Q: How does an antibody grip a site where charged side chains lie among small hydrophobic patches, spread over helices and loops? That is the problem posed by this target, a helix-turn-helix protein from Micrococcus.

The target sequence is: MSNHTRCVRSNLAAEISRRDLTQARAAALAGLTPDGLSKRMSGQVEFRLGELLELARVLGVPFATLVAGIDAADEQLAEA

The starting antibody Fv is: VH: EVTLKESGPALVKPTQTLTLTCTFSGFSVSSSRMIAGWIRQPPGKALEWLANILWTDIKSYNPSLKNRLTISKDTSKNQVVLTMTNMDPVDTATYYCARESSNGLDVWGQGTMVTVSS VL: DIQMTQSPSSLSASVGDRVTITCLASEDISDLLAWYQQKPGKAPKLLIYAASSLQSGVPSRFSGSGSGTDYTLTISSLQPEDFATYYCQQSYSNHFTFGGGTKVEIK

The predicted pose of the binder on its target:
């Protein structure tokens, strides 16, 4: 699991919770299966850009919110 | 307490356009947790989901009816609106609006009966 | 679309009976199933969500079970106020679908 996936997963989980949605329901609204989103949240599958954009649209958050901190994750990975 | 109330015509002629409104009390249609939908039920028959709308104005429609349905929200009146074109006698039903939470469709209006006949 | 097949379509039972209603999904819906109760002339009422979770204010004689494609609503001891029509509904997809309903009548 990449550090970028970990960062996006944390941000996405927070935004789903703020909307009083289940992860499964957020997936369905964004055109993903519940299993498909679960695999991305666990790091088994990388998010596609289009999937993140659709999740941002469904949740009503800027794309920047979902990827916040991704630059810092890169720096931490590079130093390790 | 959240309540919903449907309003619209009781009688519609074939080919006419039906407009139904769902008025929310105790909850804002502008809330970042707002998901609302429409469900209908022909007399003596099963429930049929029609459409939903999110606070982000993202809309979903029953695929078999999507060319006939439009869902929208009117934040100034705290309402969700359904428009259904080209009405037919088979569309005779009670129409319900409902709010969705993480538990499901947890708040329903009383429903409004719409009869389509010549 | 995911099709929901409910059985039986109707049943007759006596107060105190154990009643079981089944719902079959056309594909695995991962427990994303709700049960509703509807009395004549009234709107449906949410009973069970996520296949087995009891909605607040619903009596404990109602329970849900199942997984995958096969789901069950059970009323452990039928009461006079439980005579109604019951519907299952999947939320696995963005396009909700309901079962055909099960009417529970007094014998």
């Amino acid at each position: 699991m990449s550090n970028h996936t970990r960062c996006v997963r944390s941000n996405l989980a927070a935004e789903i919770s703020r909307r009083d949605l289940t992860q499964a329901r957020a997936a369905a609204l964004a055109g993903l299966t519940p299993d498909g989103l679960s695999k991305r949240m666990s790091g088994q599958v990388e998010f596609r850009l289009g999937e993140l954009l659709e999740l941002a649209r469904v949740l009503g958050v800027p794309f920047a919110t979902l990827v916040a901190g991704i630059d810092a994750a890169d720096e931490q990975l590079a130093e390790a | 307490e959240v309540t919903l109330k449907e309003s619209g015509p009781a009688l519609v002629k074939p080919t006419q356009t039906l407009t139904l409104t769902c008025t929310f009390s105790g909850f804002s249609v502008s809330s970042s947790r707002m998901i609302a939908g429409w469900i209908r039920q022909p007399p003596g028959k099963a429930l049929e989901w029609l459409a939903n709308i999110l606070w982000t104005d993202i809309k979903s429609y029953n695929p078999s009816l999507k060319n006939r349905l439009t869902i929208s929200k009117d934040t100034s009146k705290n309402q969700v609106v359904l428009t259904m074109t080209n009405m037919d006698p088979v569309d005779t039903a009670t129409y319900y609006c409902a709010r969705e939470s993480s538990n499901g469709l947890d708040v329903w209006g009383q429903g409004t009966m719409v009869t389509v006949s010549s | 679309d995911i099709q929901m097949t409910q059985s039986p379509s109707s049943l007759s039972a006596s107060v105190g009976d154990r009643v079981t209603i089944t719902c079959l999904a056309s594909e695995d819906i991962s427990d994303l199933l709700a049960w509703y109760q509807q009395k004549p002339g009234k709107a449906p009422k949410l009973l069970i969500y996520a296949a087995s979770s009891l909605q607040s204010g619903v009596p404990s004689r109602f329970s849900g079970s199942g997984s995958g494609t096969d789901y069950t609503l059970t009323i452990s001891s039928l009461q006079p106020e439980d005579f109604a029509t019951y519907y299952c509904q999947q939320s696995y997809s963005n396009h909700f679908t309901f079962g055909g309903g099960t009417k529970v009548e007094i014998k």

A: It has to cover the nonpolar surface while offering partners to the polar groups it takes out of water. The structures and binding changes here all come from computation, not measurement. Antibody residues are marked VH or VL, and numbering runs sequentially along each chain.

Q: Taking the starting antibody as the parent sequence, what happens on mutating VH arginine 33 to glutamine and VL tyrosine 92 to threonine?

A: The design is a poorer predicted binder. In the parent, VH Arg33 in CDR-H1 hydrogen-bonds to the backbone of target Arg18 and lies against Arg19 and Asp20, while VL Tyr92 in CDR-L3 covers target Pro34. Losing the positive charge or the ring could matter, but the variant cannot be placed reliably, so its contacts are unknown.

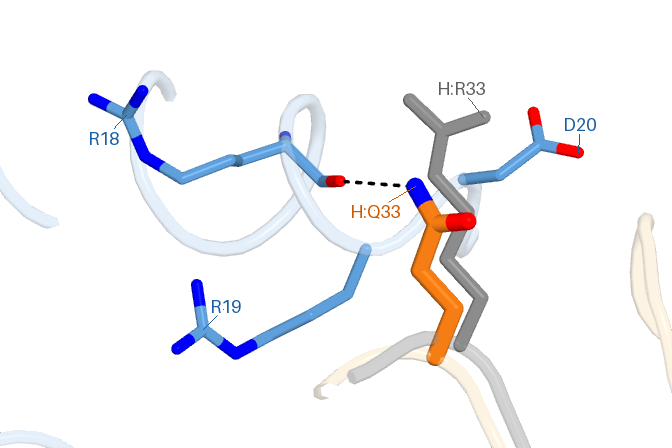
VH arginine 33 to glutamine, with the old side chain gray, the new one orange, and target Arg18, Arg19 and Asp20 blue. These views use one predicted model apiece and draw its polar contacts as dashes; a bond that most other predictions lack is treated as absent in the text.

Q: What about VH serine 32 to glutamine with VH arginine 33 to lysine?

A: This pair is predicted to strengthen binding, and both mutations enter the parent sequence. VH Lys33 gives up the backbone hydrogen bond to target Arg18 but stays against Arg19 and Asp20, and now forms a salt bridge with Asp20. VH Gln32, like the serine, only grazes target Arg19, and VH Trp55 gains contact with target Gly60. The salt bridge is a plausible cause, though neither mutation is tested alone.

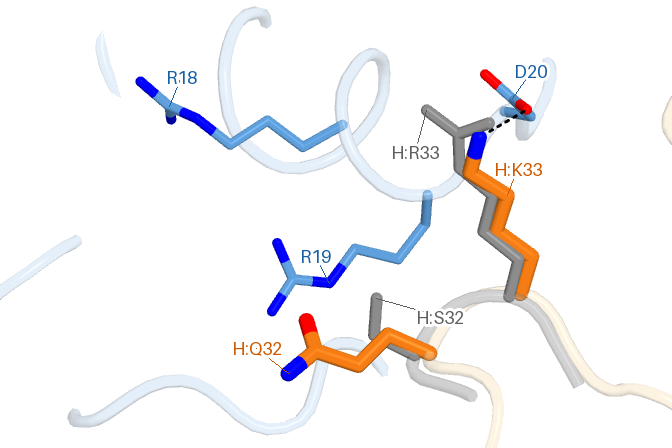
VH serine 32 to glutamine and arginine 33 to lysine, beside target Arg18, Arg19 and Asp20.

Q: And VH threonine 56 to glutamine with VL serine 93 to tryptophan?

A: The antibody is predicted to bind more weakly, so neither is kept. Both original residues sit at the fringe of the interface. VH Gln56 in CDR-H2 now hydrogen-bonds to the backbone of target Val58 and meets Gly60, and VL Trp93 reaches target Gly31 and Leu32. Other contacts form elsewhere, although VL Leu32 loses target Pro34. With so much apparently gained, the contacts do not explain the result.

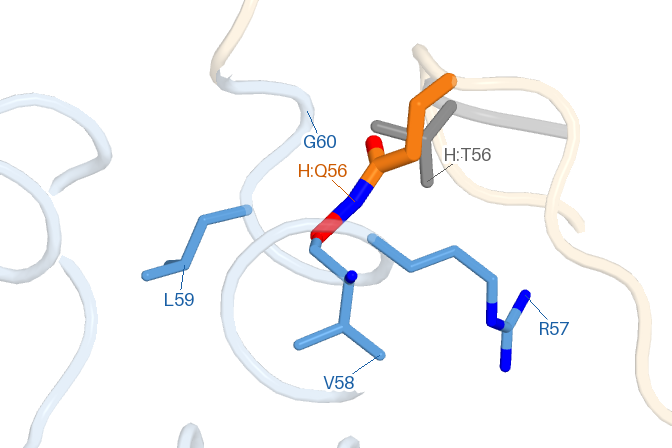
VH threonine 56 to glutamine, near target Arg57, Val58, Leu59 and Gly60.

Q: What does VL phenylalanine 96 to leucine do alone?

A: It is predicted to weaken binding, and phenylalanine stays. The ring in CDR-L3 rests against target Arg25, which leucine scarcely reaches. VL Ser91 picks up contact with that arginine, while VL Leu32 loses target Pro34. A flat aromatic face probably suits the arginine better than a smaller, branched side chain does.

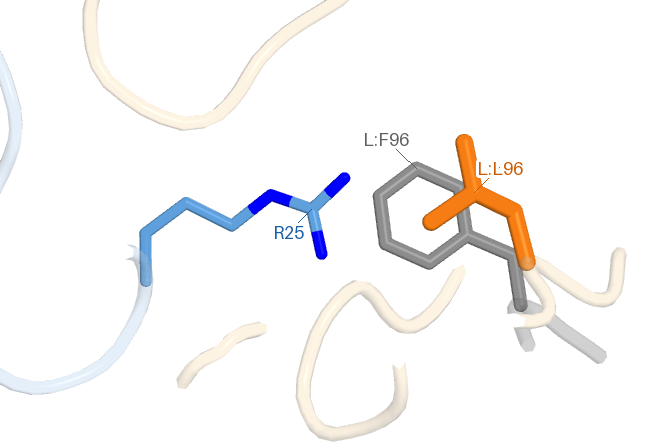
VL phenylalanine 96 to leucine, beside target Arg25.

Q: How does VH isoleucine 58 to methionine fare with VL tyrosine 92 to phenylalanine?

A: It makes a poorer predicted binder and is set aside. In the parent, VH Ile58 in CDR-H2 sits against target Arg57 and Val58, and VL Tyr92 covers target Thr33 and Pro34 while hydrogen-bonding to Asp35. Phenylalanine lacks the hydroxyl, and methionine is more flexible than isoleucine. Either could be costly, but there is no dependable model of the new complex.

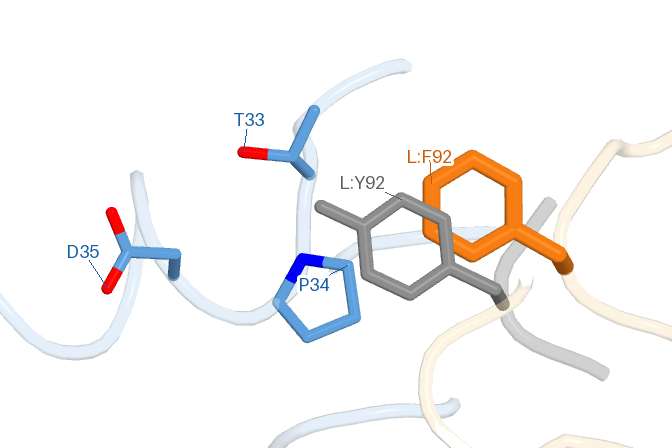
VL tyrosine 92 to phenylalanine, with target Thr33, Pro34 and Asp35.

Q: What comes of VL serine 30 to glutamate and VL leucine 32 to glutamine?

A: The design is predicted to bind more tightly and becomes the parent sequence. In CDR-L1, VL Ser30 has a hydrogen bond to target Asp35; the longer glutamate bonds to that residue's backbone and lies against both Pro34 and Asp35. VL Gln32 keeps the leucine's contacts with target Ala24 and Pro34. A carboxylate can accept a hydrogen bond from a backbone NH, which may be why an acid fits beside another acid, but the gain belongs to the pair.

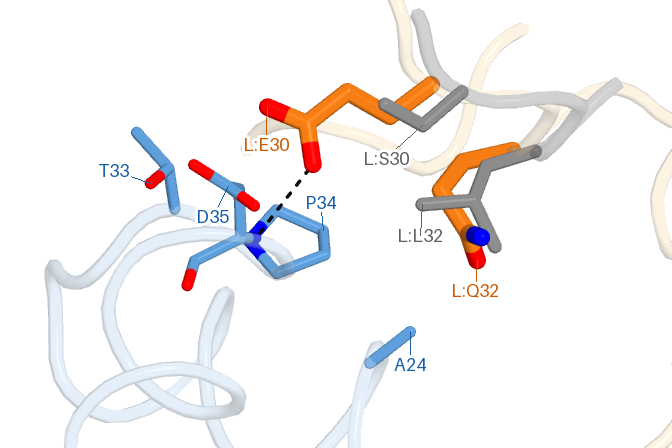
VL serine 30 to glutamate and leucine 32 to glutamine, with target Ala24, Thr33, Pro34 and Asp35.

Q: Suppose the mutations are VH leucine 54 to aspartate and VL glutamate 30 back to serine?

A: Predicted binding is far weaker, and the parent stands. VH Leu54 in CDR-H2 normally meets target Leu29, so aspartate would put a charge against a hydrophobic side chain. The reversion also removes the glutamate that reaches target Pro34 and Asp35. Both are plausible penalties, though the variant's position on the target is uncertain.

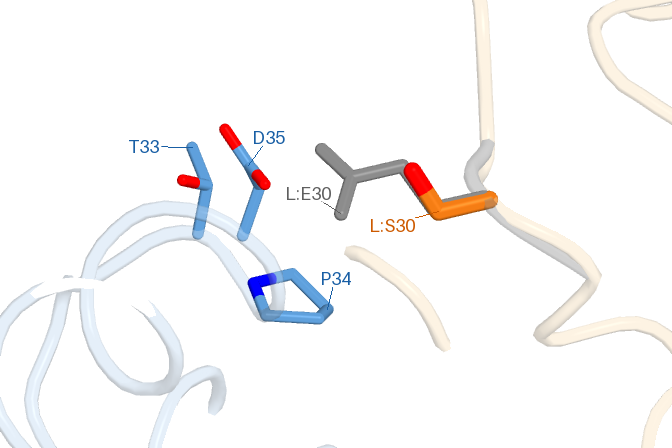
VL glutamate 30 to serine, overlaid on the parent's pose near target Thr33, Pro34 and Asp35.

Q: What about VH isoleucine 58 to leucine with VL glutamine 32 to tyrosine?

A: This is a much poorer predicted binder, and it is dropped. VH Leu58 keeps target Val58 but loses Arg57. VL Tyr32 touches target Ala24 and Pro34 as the glutamine does, yet nearby VL Glu30 loses its hold on target Pro34 and Asp35. The ring may displace its neighbour, and the altered branching at VH 58 may add to the cost.

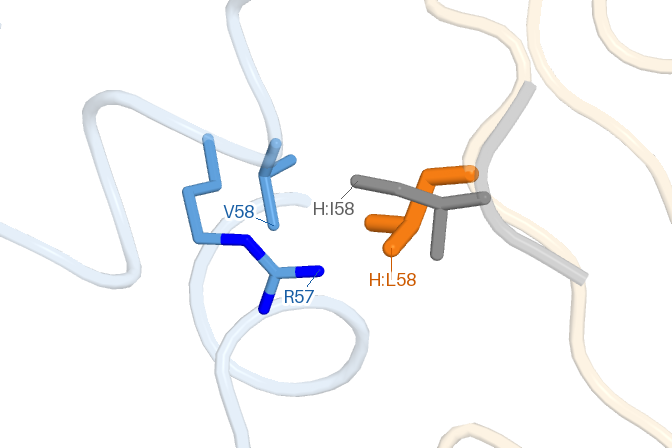
VH isoleucine 58 to leucine, beside target Arg57 and Val58.

Q: And VH glutamate 100 to aspartate?

A: That mutation is predicted to strengthen binding and is carried forward. In CDR-H3, the shorter acid keeps the salt bridge to target Arg25 while giving up its packing there. VH Ser102 now lies against that arginine and hydrogen-bonds to both the backbone and side chain of target Thr22. Removing a methylene seems to let the loop settle more closely with its charge pairing intact, although VL Glu30 loses some contact with target Asp35.

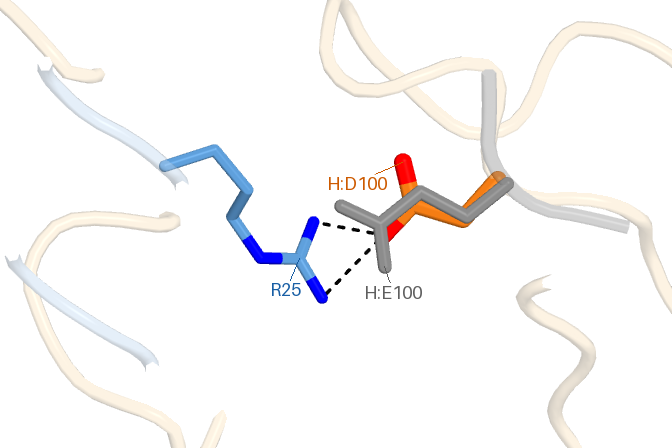
VH glutamate 100 to aspartate, with target Arg25.

Q: What happens on reverting VH glutamine 32 to serine and VL glutamate 30 to serine?

A: The design is predicted to bind far more weakly, so both longer residues stay. In the current parent, VH Gln32 hydrogen-bonds to target Arg19, and VL Glu30 engages target Pro34 and the Asp35 backbone. The serines hardly reach the target, and VL Asn94 also loses its hydrogen bond to the backbone of target Ala28. Reach appears to matter at one or both positions.

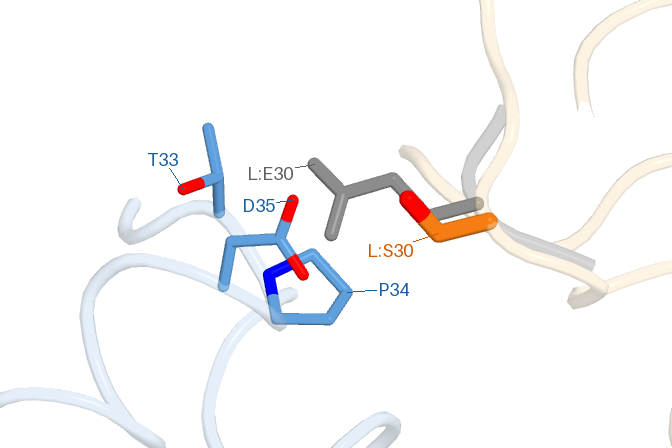
VL glutamate 30 to serine, near target Thr33, Pro34 and Asp35.

Q: How does VH serine 102 to phenylalanine turn out?

A: It is predicted to weaken binding greatly and is not kept. The serine nestles against target Leu21 and Arg25 and hydrogen-bonds to Thr22. Phenylalanine brings a rigid ring with no polar group to replace the hydroxyl. That is a likely reason, but no trustworthy pose is available to confirm it.

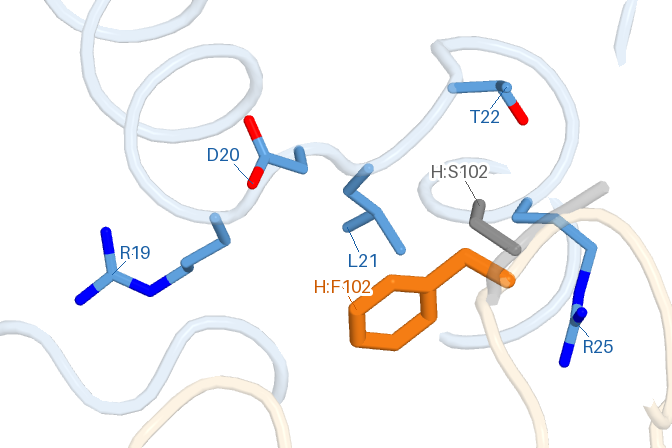
VH serine 102 to phenylalanine, with target Arg19, Asp20, Leu21, Thr22 and Arg25.

Q: And its neighbour, VH serine 101 to histidine?

A: The result is a much poorer predicted binder, leaving the parent unchanged. Either residue only brushes target Asp20. However, VH Ser102 loses its hydrogen bond to the target Thr22 side chain and its contact with Arg25, while VH Gln32 gains packing against target Arg19. The harm may be indirect, through a shift in CDR-H3.

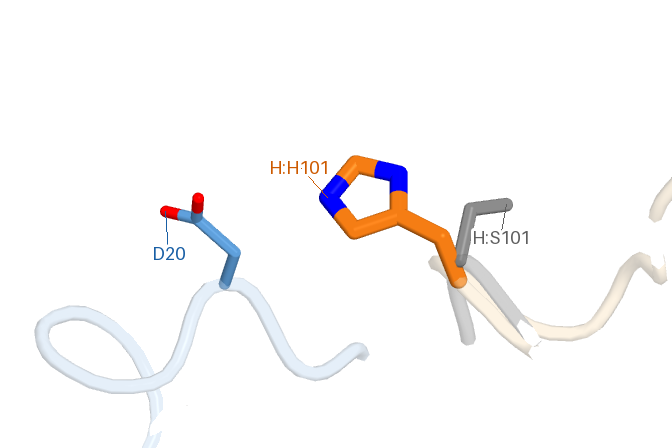
VH serine 101 to histidine, near target Asp20.

Q: What if both change, VH serine 101 to tyrosine and VH serine 102 to arginine?

A: Predicted binding is about the same, and the serines are retained. VH Arg102 abandons the serine's contacts with target Leu21, Thr22 and Arg25 for a salt bridge with Asp20. VH Tyr101 lies against that same aspartate and hydrogen-bonds to it. One polar network seems to replace another, so size alone cannot explain the phenylalanine and histidine results.

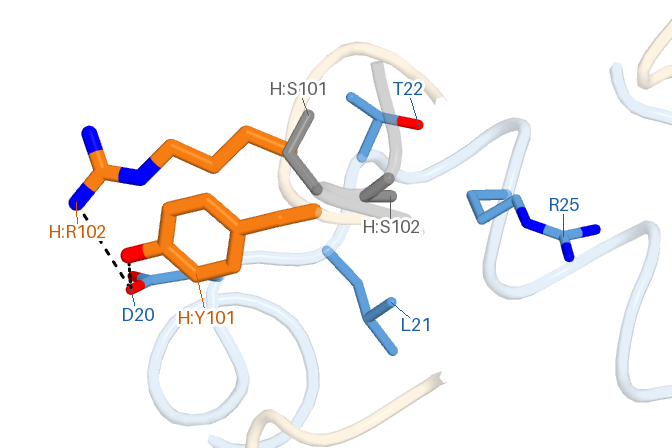
VH serine 101 to tyrosine and serine 102 to arginine, with target Asp20, Leu21, Thr22 and Arg25.

Q: What is the effect of VH isoleucine 35 to tyrosine?

A: The antibody is predicted to bind more weakly, so isoleucine remains. This CDR-H1 residue makes only glancing contact with target Leu21 and Arg25, whereas tyrosine presses against Arg25 and Leu29. The added contact does not account for the decline, though crowding is conceivable.

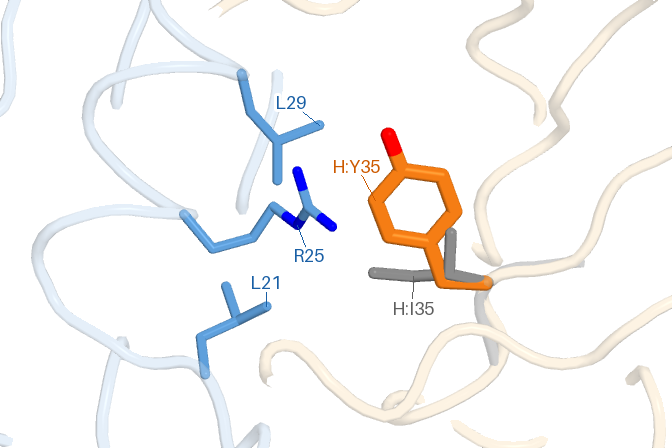
VH isoleucine 35 to tyrosine, with target Leu21, Arg25 and Leu29.

Q: What about VL tyrosine 92 to phenylalanine by itself?

A: It leaves predicted binding essentially unchanged and is not adopted. Both rings cover target Thr33 and Pro34, so the hydroxyl looks dispensable here. That casts suspicion on VH Met58 in the earlier pairing, but only tentatively, because the tyrosine in that parent has a hydrogen bond to target Asp35 that is absent in this one.

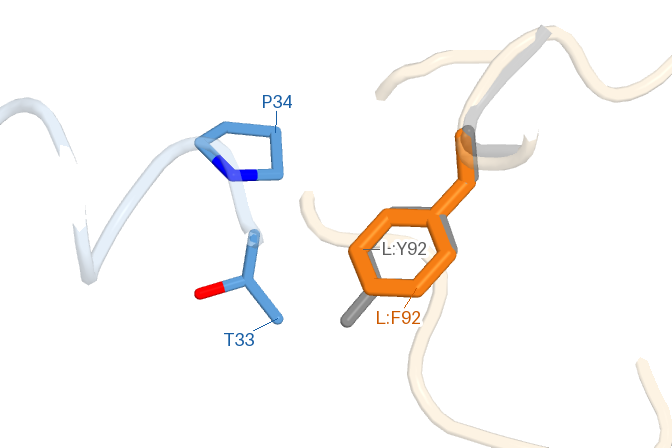
VL tyrosine 92 to phenylalanine, beside target Thr33 and Pro34.

Q: And VH lysine 33 to aspartate with VL phenylalanine 96 to tryptophan?

A: Together they are predicted to weaken binding sharply, and both are discarded. The lysine pairs with target Asp20, which an aspartate would tend to repel. Tryptophan may also fit poorly where phenylalanine meets target Arg25. The variant has no reliable pose, so these are inferences from the parent.

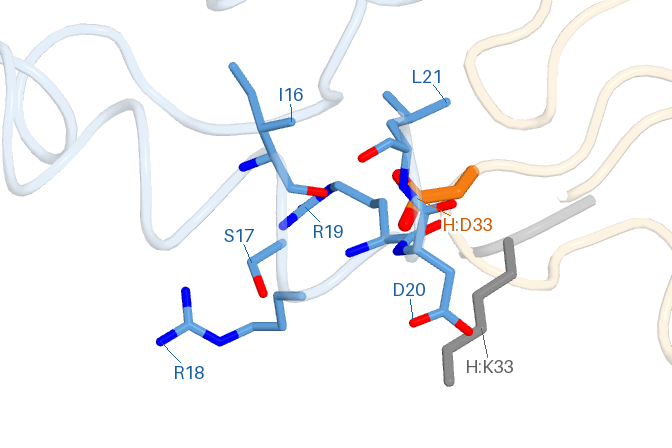
VH lysine 33 to aspartate, overlaid on the parent's pose beside target Ile16 through Leu21.

Q: How does VL serine 91 to tyrosine fare?

A: It is predicted to bind about as well as the parent sequence, which is kept. The serine in CDR-L3 just skims target Ala28, and even tyrosine only skims Arg25 and Ala28. VL Asn94 loses its contacts with target Ala28 and Leu29 without evident penalty, suggesting they are not essential.

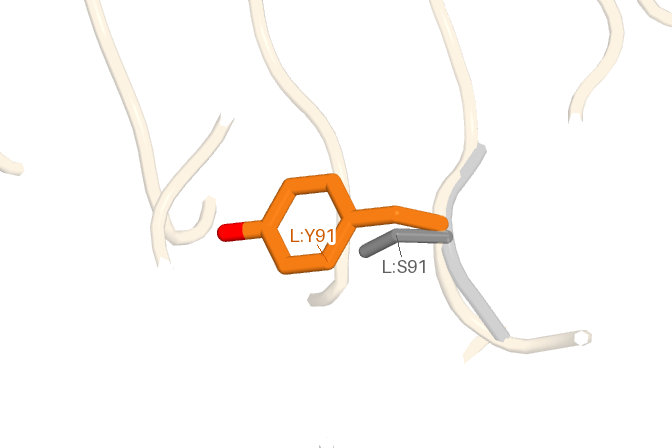
VL serine 91 to tyrosine, with no target residue close enough to be drawn.

Q: Which design is best overall?

A: It combines VH serine 32 to glutamine, arginine 33 to lysine and glutamate 100 to aspartate with VL serine 30 to glutamate and leucine 32 to glutamine. It is a far better predicted binder than the starting antibody, with moderate confidence in the modelled interface.

Its sequence is: VH: EVTLKESGPALVKPTQTLTLTCTFSGFSVSSQKMIAGWIRQPPGKALEWLANILWTDIKSYNPSLKNRLTISKDTSKNQVVLTMTNMDPVDTATYYCARDSSNGLDVWGQGTMVTVSS VL: DIQMTQSPSSLSASVGDRVTITCLASEDIEDQLAWYQQKPGKAPKLLIYAASSLQSGVPSRFSGSGSGTDYTLTISSLQPEDFATYYCQQSYSNHFTFGGGTKVEIK

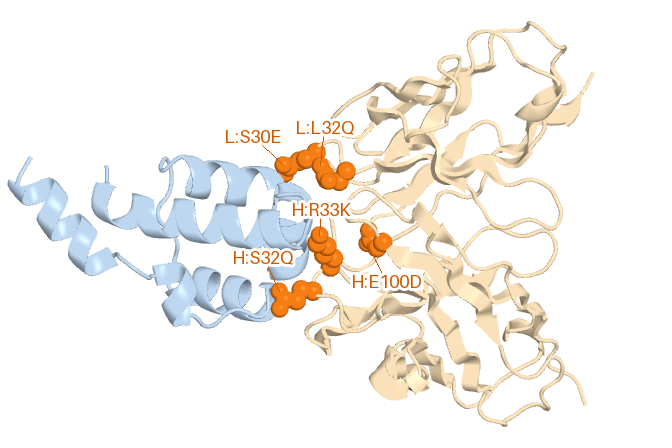
The final complex, with the target pale blue, the antibody pale orange and the side chains that differ from the start as orange spheres.

Q: What does this target want from a binder?

A: The predictions favor opposite charges at the proper distance: lysine at VH 33 for target Asp20, and a short acid at VH 100 for target Arg25, with VL Phe96 alongside. VH 102 does best with a polar partner, either as serine bonding to target Thr22 or, together with VH Tyr101, as arginine pairing with target Asp20. Longer polar side chains are favored at VH 32 and VL 30, reaching target Arg19 and the Asp35 backbone, though that evidence comes from paired mutations.

Around these, the best model places VH Leu54 on target Leu29, VH Trp55 on target Arg19, Leu21 and Leu59, VH Ile58 on target Arg57 and Val58, and an aromatic ring at VL 92 over target Thr33 and Pro34. The predictions argue against designs with acids at VH 33 or VH 54, leucine at VL 96, or CDR-H3 changes that break hydrogen bonds without replacing them. Nor do they reward bulk at the fringe simply because it touches more of the target.